# Pairing with an Exposed Strand: A Minibinder Case Study

The target was the tail specific protease domain-containing protein from *Limosilactobacillus fermentum*, and the binder was a 71-residue minibinder. Every structure and every binding outcome in this document is computed, not measured.

Target sequence: MLAGISPVIPNGKLFEVVNAANKTTSVTFQGSVTNNMGTKIDLGKVKKITGTPVAVILNRWTASSGELTALALETNPNVKTFGGNSAGYTSINDTYTMYNGAQVNITAEKIKKNNGQVLFNNKIKPEVQTNRPIVHANNWLLTQN

Starting binder sequence: HELSPEERAEMRRDMRELMRELREVMREQARKGPESAVRVRPLPAPDIGLILPNANKLIIIIPGPVAAMLQ

Here is the predicted structure of the unmutated complex.
Amino acid sequence: MLAGISPVIPNGKLFEVVNAANKTTSVTFQGSVTNNMGTKIDLGKVKKITGTPVAVILNRWTASSGELTALALETNPNVKTFGGNSAGYTSINDTYTMYNGAQVNITAEKIKKNNGQVLFNNKIKPEVQTNRPIVHANNWLLTQN
Amino acid sequence: HELSPEERAEMRRDMRELMRELREVMREQARKGPESAVRVRPLPAPDIGLILPNANKLIIIIPGPVAAMLQ
């Protein structure tokens, strides 16, 4: 069962949302995603493969919910990111639907990564900047035997 | 956020280039034998593809159109 990306997202905190009053709400994953309004989305029984090397490809068209998906994937220590900087819509007032169906509402709020980095209209920078991301990702994956 | 017609064309061109690169890698890996073969499985929606270079490795592509569909 590899139809979605939930098998490669670790359980636990994905990121935090910081509102205008500096109140922080965690977005968590535990076989379900708890949105910042407290609603849980049950993903059913999903077998984890978080020990598998995963290359994630980003580009300038990666935006909004795609950016949140990238942040969730970055919590997996076996993930490496390749390509170009994302679009930078991480702090615009929107309700986002993640690939697993979870909804996250970001209303003039900041995103705080687990490493403490705060995003507000910032682009997500891949670890490997390249115009040949598939080639570089494949080469990296081959070293992960 | 709405993309202009020019921006949509640029996005489609960039996606075609990415898919061309993927096909090059798939051909190269297939020549190395069946254990090296790369298989692609489309995700339901939005347009994210899983690329399985072998049984224990994944490539995930996060295209921009996902954000445009939320508005």

The site posed a mixed chemical problem. One part was a target strand, Val54 to Leu58, whose backbone could pair with a strand from a partner. Around it lay nonpolar side chains, among them Leu73, Ile134 and Leu141. Nearby stood the broad aromatic face of Trp61 and two positive charges, Arg60 and Arg132. A binder therefore had to satisfy backbone polarity, cover greasy surface and answer positive charge all at once.

The starting design divided this work. Its first helix set Glu10 and Asp14 against Arg60 and Trp61, and Glu21 and Val25 against the stretch from Arg132 to Asn138. Its second strand, around residues 57 to 62, ran beside the target strand. Each candidate below changed the working design, meaning the best one so far, and replaced it only if the model ranked it higher.

## L58R

Leu58 of the binder sat in the second strand. It packed against the target's Thr52 and Val54, and its backbone hydrogen-bonded with Pro53 and Ala55. The swap put a long, positively charged side chain in place of a compact nonpolar one.

The model predicted no real change, so the starting design remained the working design. Arg58 lay against Leu141 and Leu142 instead, and the backbone bonds at this position were no longer seen. Perhaps the nonpolar part of arginine's long chain made up for some of the lost contact.

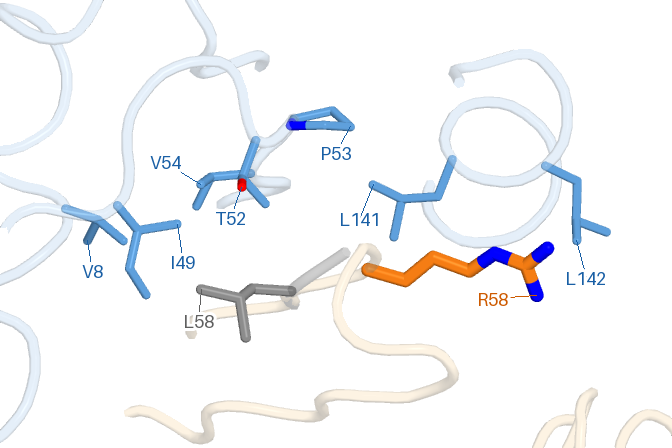
L58R, with the old side chain in gray, the new one in orange and target residues, including Val54, Leu141 and Leu142, in blue. Here and below, any dashes link polar atoms that lie close in one sampled model; the text goes by what most predictions agree on, which may be fewer bonds.

## D14E + E24G + V66I

Two of these swaps were on the first helix. Asp14 formed a salt bridge with Arg60 and also hydrogen-bonded to and packed on Trp61, while Glu24 formed a salt bridge with Arg132. Val66, in the second helix, only grazed Ser65.

This candidate also brought no predicted change, and the working design stood. Glu14 kept every contact that Asp14 had made, as might be expected when the acid group is preserved. Gly24 and Ile66 had no steady contact with the target, while the binder's Leu18 gained packing on Pro133. The salt bridge from position 24 was thus lost without a visible net cost in this combination.

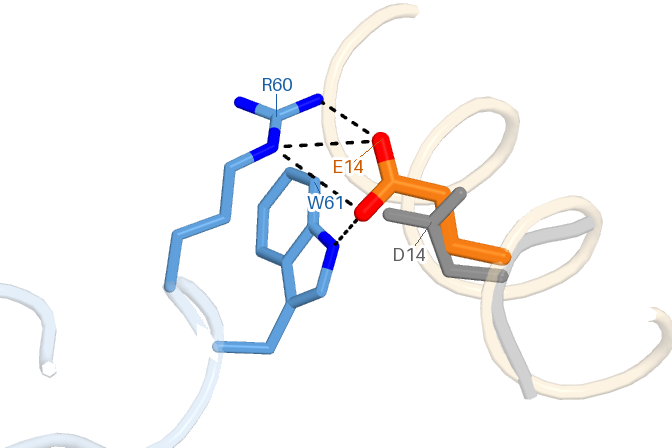
D14E beside the target's Arg60 and Trp61.

## E7Q + V25I + I60A

Glu7 packed on Trp61 from the first helix. Further along that helix, Val25 covered Ile134, Val135 and Asn138. In the second strand, Ile60 packed on Val54 and Leu73 and shared backbone hydrogen bonds with Ala55 and Ile57.

The result was a predicted loss, and the candidate was set aside. Gln7 and Ile25 touched the same target residues as before. Ala60 kept the backbone bonds but lost the side-chain packing on Val54 and Leu73. Alanine's small size is a plausible reason for the loss, though the three swaps were not tested separately.

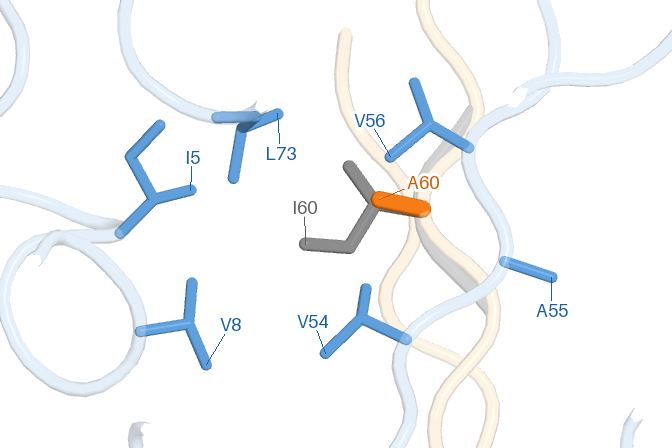
I60A near the target's Val54, Ala55 and Leu73.

## M26A + V38Y + L58R

Met26, on the first helix, and Val38, in a loop, had no steady contact with the target. Leu58 again packed on Thr52 and Val54 and paired through its backbone with Pro53 and Ala55.

This combination gave a predicted gain and became the working design. Tyr38 now hydrogen-bonded to Asn138 and packed on it. Arg58 kept the backbone pairing this time and packed on Val8, Ile49 and Val54. Ala26 still touched nothing, and Leu18 lost its packing on Ile57. The new tyrosine contact may have helped, since its ring and hydroxyl suit a polar neighbor. But L58R alone had made no difference, and neither of the other swaps was tried by itself, so the gain belongs to the set.

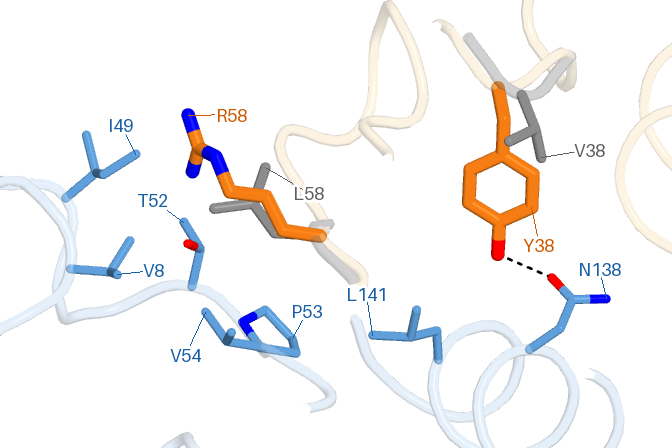
L58R and V38Y, with the target's Val8, Ile49, Val54 and Asn138 among the residues drawn.

## E21S

Glu21 was among the busiest residues on the first helix. It formed a salt bridge with Arg132, its side chain hydrogen-bonded to the backbone of Ile134 and Val135, and it packed along Arg132 to Val135. Serine is polar too, but shorter and uncharged.

The outcome was a large predicted loss, and the working design was kept. The model could no longer place the binder reliably, so no new contacts can be described. Because this was a single swap, the loss can be assigned to position 21. Serine probably could not replace the reach and negative charge of glutamate.

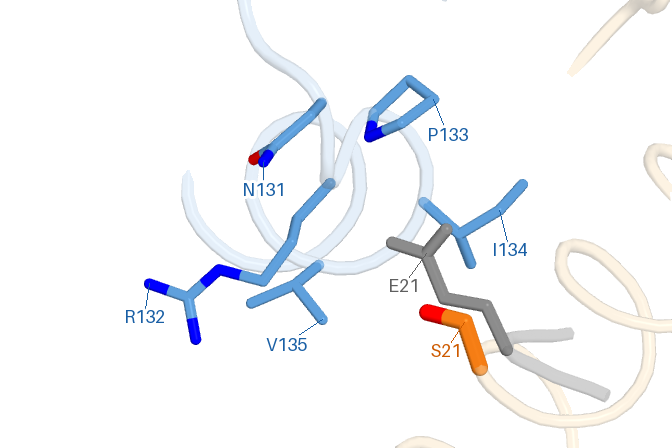
E21S facing the target's Arg132, Pro133, Ile134 and Val135.

## E10L

Glu10, one of the acids near the start of the first helix, formed a salt bridge with Arg60 and packed on Trp61. Leucine gave up the charge but kept a side chain of moderate size.

The predicted ranking hardly moved, and the working design was unchanged. Leu10 still packed on Trp61, although the salt bridge was gone. Elsewhere, the binder's Gly64 gained a backbone hydrogen bond with Trp61, and Ile60 lost its packing on Leu73. A nonpolar side chain suits an aromatic surface, which may have offset the missing charge pair.

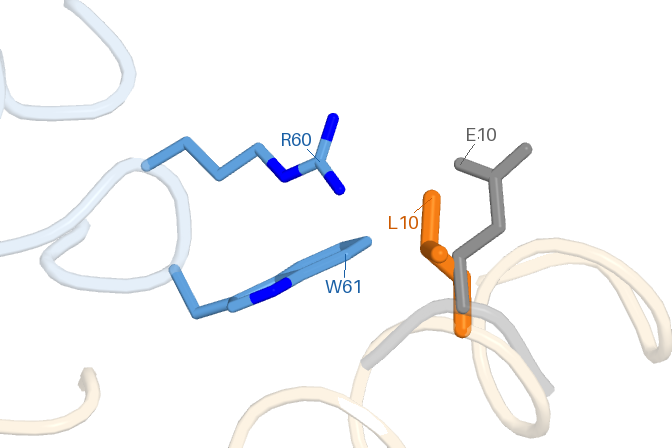
E10L beside the target's Arg60 and Trp61.

## L43V

Leu43 sat in a loop and packed on Gly4 of the target. Valine kept the nonpolar character in a slightly smaller form.

Again there was no meaningful predicted difference, and the swap was not carried forward. Val43 came only marginally close to Ala3, and Arg58 lost its packing on Ile49. Both residues are nonpolar and the original contact was small, which may be why so little changed.

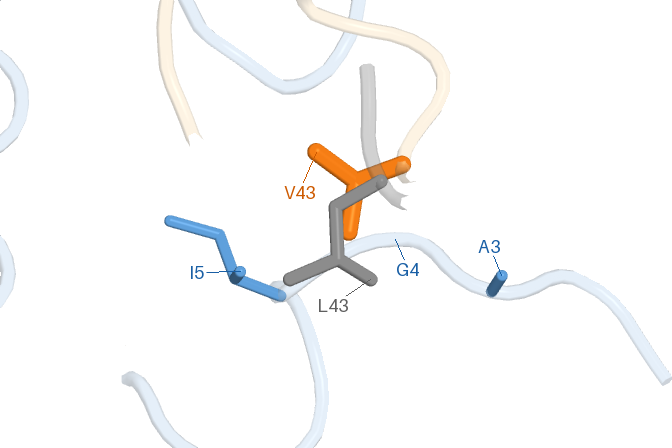
L43V near the target's Ala3, Gly4 and Ile5.

## K32W + Y38T + I60F

Lys32, on the first helix, lay at the fringe of Leu142. Tyr38 held its hydrogen bond and packing with Asn138. Ile60 packed on Ile5, Val54 and Leu73, with backbone hydrogen bonds to Ala55 and Ile57.

Together the swaps brought a large predicted loss, leaving the working design in place. Neither Trp32 nor Thr38 made steady contact. The binder shifted, and Phe60 ended up against Ile134, Ala137, Asn138 and Leu141, while neighboring Ile59 took up backbone pairing with Ala55. Phenylalanine may have been too bulky for the space isoleucine had filled, but the lost tyrosine contact could also have contributed.

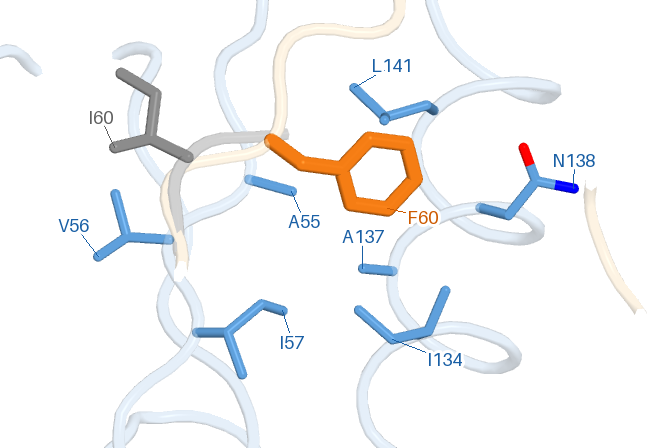
I60F in the shifted pose, near the target's Ile134, Ala137, Asn138 and Leu141.

## L18K + E21K + N56P

Leu18 packed on Ile134 from the first helix, close to Glu21 with its salt bridge and backbone contacts. Asn56, in the loop before the second strand, packed on Thr52 and hydrogen-bonded to it through its own backbone.

This was another large predicted loss, and the candidate was dropped. No dependable placement emerged, so the new contacts are unknown. Lysine at position 21 would bring positive charge toward Arg132, a likely source of trouble. The shares of the other two swaps cannot be separated.

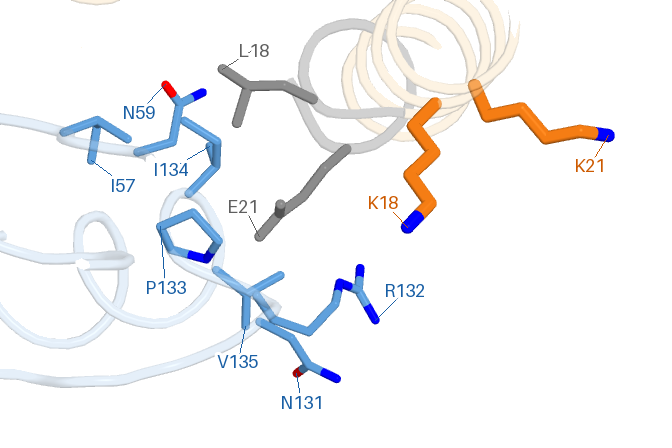
E21K and L18K laid onto the earlier pose, near the target's Arg132, Ile134 and Val135.

## E10R + E24L + I60Q

Glu10 and Glu24 formed salt bridges with Arg60 and Arg132, respectively, and Glu10 also packed on Trp61. Ile60 supplied nonpolar packing on Ile5, Val54 and Leu73 as well as backbone pairing.

The model returned a large predicted loss, so nothing was carried forward. Arg10 packed on Arg60 and Trp61, but placed like charges together. Leu24 and Gln60 had no steady contact, and the binder's Gln29, Lys57 and Arg58 each lost a contact. A polar glutamine is a poor match for the nonpolar surroundings of position 60, one likely contributor among several.

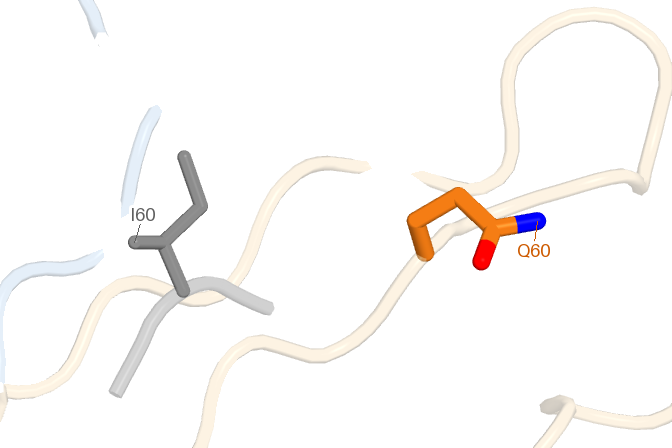
I60Q, with the old binder laid onto the new pose and no target residue close enough to be drawn.

## E10K + E21S + I60G

This candidate altered three established contact points: Glu10 at Arg60 and Trp61, Glu21 along Arg132 to Val135, and Ile60 beside Val54 and Leu73.

The predicted loss was large, and the working design remained. The model offered no pose firm enough to interpret. E21S alone had already produced a loss of this size, so it could account for the result; the effects of Lys10 and Gly60 stay hidden behind it.

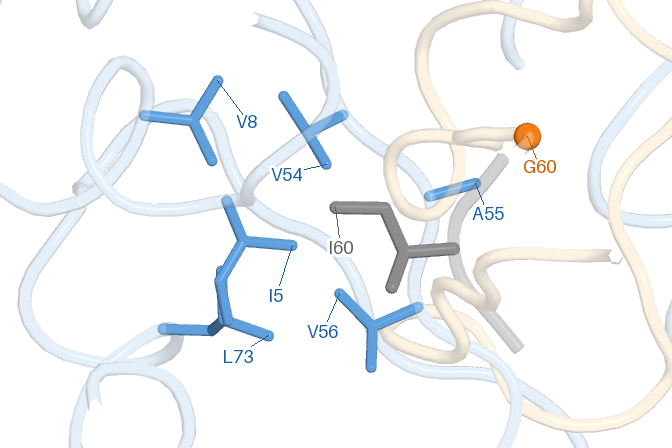
I60G laid onto the earlier pose, near the target's Ile5, Val54 and Leu73.

## E21Y + P46Q + R58K

Glu21 again held its salt bridge and backbone contacts. Pro46, in a loop, touched nothing steadily. Arg58 packed on Val8, Ile49 and Val54 while its backbone paired with Pro53 and Ala55.

A large predicted loss followed, and the swaps were discarded. Once more the binder had no trustworthy placement. Tyrosine is large but lacks glutamate's negative charge, which probably mattered beside Arg132. Whether lysine could stand in for arginine at position 58 was left open.

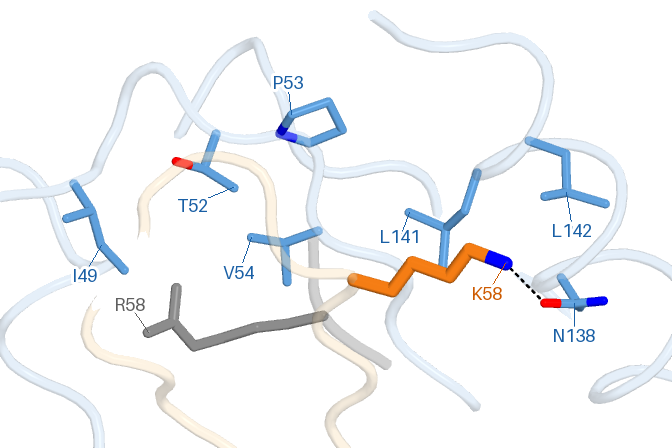
R58K near the target's Ile49, Pro53, Val54 and Leu141.

## K57F + I62Y + G64V

Lys57, in the second strand, packed on Pro53, Leu141 and Gln144, and its side chain hydrogen-bonded to the backbone of Leu141 and Gln144. Ile62 packed among Val56, Leu58, Thr62, Gly66, Thr69 and Ala70, with backbone hydrogen bonds to Ile57 and Thr62. Gly64 only skirted Trp61 and its neighbors.

The candidate showed a predicted loss and was not kept. Phe57 merely approached Thr52 and Pro53. Tyr62 packed on Ile57 and Asn59 and hydrogen-bonded to Asn59, while Val64 packed on Trp61. The pose shifted, and Ile59 rather than Arg58 now paired with Ala55. Phenylalanine could not supply lysine's polar contacts, a possible cause that the grouping leaves unproven.

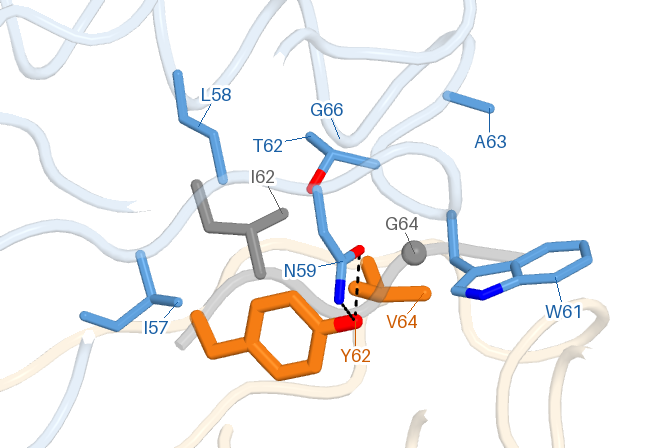
I62Y and G64V near the target's Ile57, Asn59 and Trp61.

## E7W

Glu7 packed on Trp61 near the start of the first helix. The swap replaced its acid with a large aromatic side chain.

There was no predicted change worth acting on, and the working design stayed the same. Trp7 still packed on Trp61, but His1 lost a hydrogen bond to Tyr89, Leu3 lost its packing on Trp61, and Ile61 lost its packing on Ile134. An aromatic partner suits Trp61, and that benefit may have been balanced by these losses.

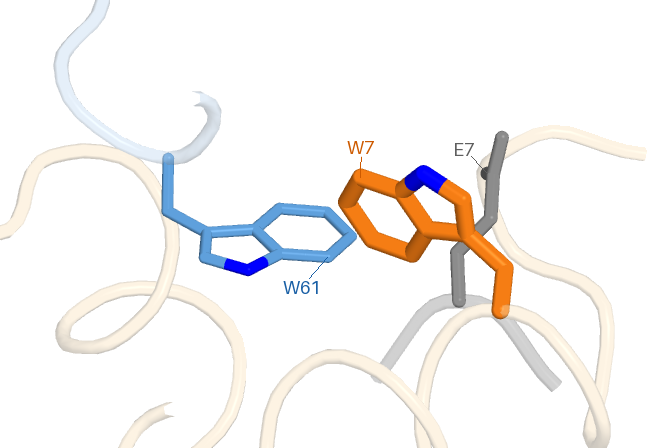
E7W beside the target's Trp61.

## P63L

Pro63 stood at the end of the second strand and came only slightly near Asn59, Trp61 and Thr62. Leucine is also nonpolar, but its backbone is freer to take part in strand pairing.

This single swap brought a predicted gain and became part of the working design. Leu63 packed on Val56, Thr69 and Ala70, and its backbone hydrogen-bonded with Ile57 and Thr62. The pose shifted by one binder residue: 59, 61 and 63 now made the strand pairings once made by 58, 60 and 62. Arg58 instead packed on Pro53 and Leu141, and its side chain hydrogen-bonded to the backbone of Leu141 and Gln144. Met15, Leu18 and Leu43 gained packing, while Tyr38 kept only its hydrogen bond to Asn138. Removing proline's constraint on pairing probably helped this new alignment form.

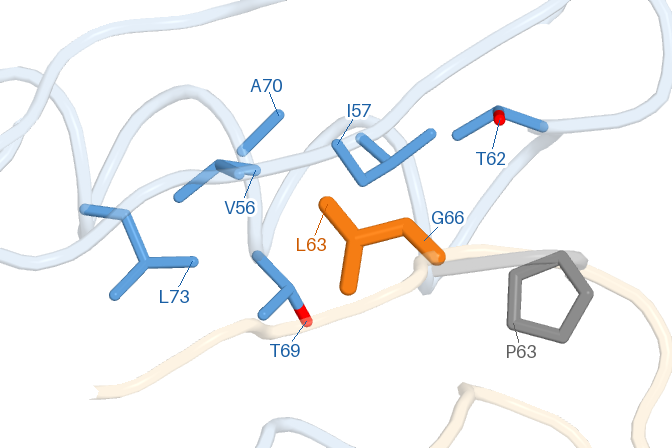
P63L near the target's Val56, Ile57, Thr69 and Ala70.

## E21A + A45K + I62L

Glu21 still packed along Arg132 to Val135 and hydrogen-bonded to the backbone of Ile134 and Val135, although its salt bridge was no longer seen. Ala45, in a loop, was on the fringe of Thr97, Met98 and Tyr99. Ile62 now packed on Ile57 and Ile134.

The predicted loss was large, and the working design was retained. The model found no reliable pose. Alanine has no polar group with which to replace glutamate's side-chain hydrogen bonds, a likely part of the problem, while the effects of Lys45 and Leu62 could not be isolated.

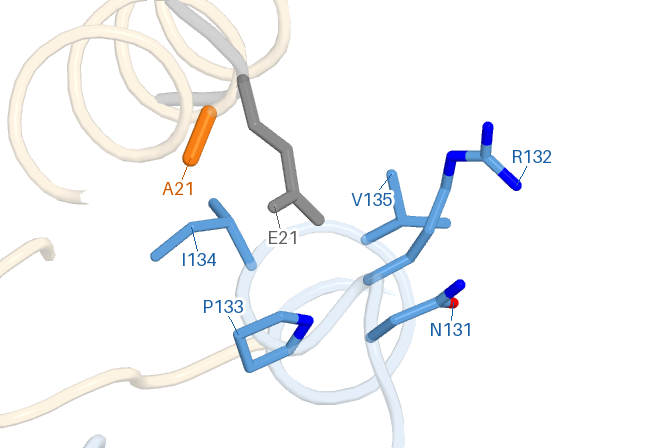
E21A laid onto the earlier pose, near the target's Arg132, Ile134 and Val135.

## K32R + I48N + R58L

Lys32 lay at the edge of Leu142. Ile48, in a loop, packed on Ser65, Thr69 and Met98. Arg58 packed on Pro53 and Leu141, and its side chain reached the backbone of Leu141 and Gln144.

A predicted loss resulted, and the swaps were left behind. Arg32 packed on Leu142, but Asn48 had no steady contact. The pose shifted, with Leu58 packing on Val54 and pairing through its backbone with Ala55. Leu18 and Leu43 lost packing. Putting polar asparagine where isoleucine had packed may have hurt, but this set alone could not separate that from the loss of Arg58.

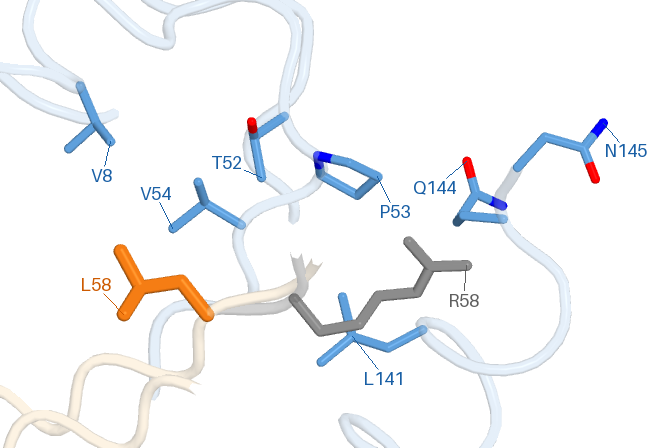
R58L in the three-swap candidate, near the target's Val54, Leu141 and Gln144.

## R58L

Here Arg58 was changed alone. At stake were its packing on Pro53 and Leu141 and its side-chain hydrogen bonds to the backbone of Leu141 and Gln144.

The outcome was a predicted loss, so arginine stayed. Leu58 only skimmed Thr52, Pro53 and Leu141. The pose shifted again: Tyr38 regained packing on Asn138, but Ile48 lost Ser65 and Thr69, and Ile61 lost Leu73. Leucine's inability to make arginine's polar contacts is the simplest explanation.

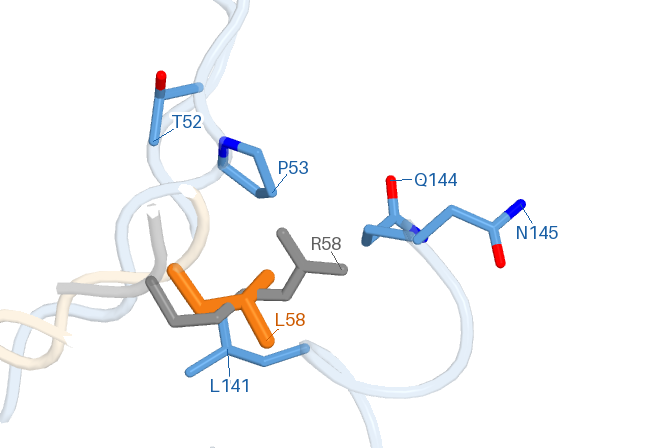
R58L as a single swap, near the target's Pro53, Leu141 and Gln144.

## The Final Design

The best design overall was the one established by P63L. It differed from the start by M26A, V38Y, L58R and P63L, and its total predicted gain was large.

Final binder sequence: HELSPEERAEMRRDMRELMRELREVAREQARKGPESAYRVRPLPAPDIGLILPNANKRIIIILGPVAAMLQ

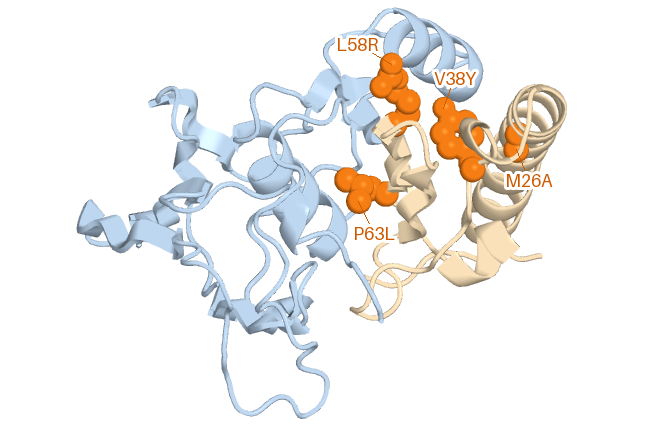
The whole final complex, with the target in pale blue, the binder in pale orange and the side chains that differ from the start shown as orange spheres.

## What This Target Wants from a Binder

The predictions favor an acid on the helix facing Arg132 to Val135. Glu21 is the clearest case: serine alone caused a large predicted loss, and lysine, tyrosine and alanine each appeared in sets that fared as badly. A side chain here should be long enough and negatively charged.

Beside the target strand, they favor a binder strand free to pair through its backbone, with nonpolar side chains facing the greasy surface. Leu63 does both, and proline there is best avoided. In the final alignment, Ile59 and Ile61 share the pairing, and Ile61 covers Ile5, Val54 and Leu73. Position 60 did this job earlier, and every set that replaced its isoleucine lost ground, though never in a single-swap test.

At position 58, arginine is favored in the final alignment, where its side chain reaches the backbone of Leu141 and Gln144. Its value depends on context, since the same residue made no difference in the starting design. Tyr38 offers a hydrogen bond to Asn138, but its own contribution was never isolated.

Around Arg60 and Trp61, acids and nonpolar groups both seem workable. Leucine at position 10 and tryptophan at position 7 were tolerated, whereas positive charge at position 10 appeared only in sets with large predicted losses. It is a sensible thing to avoid, though not a proven fault.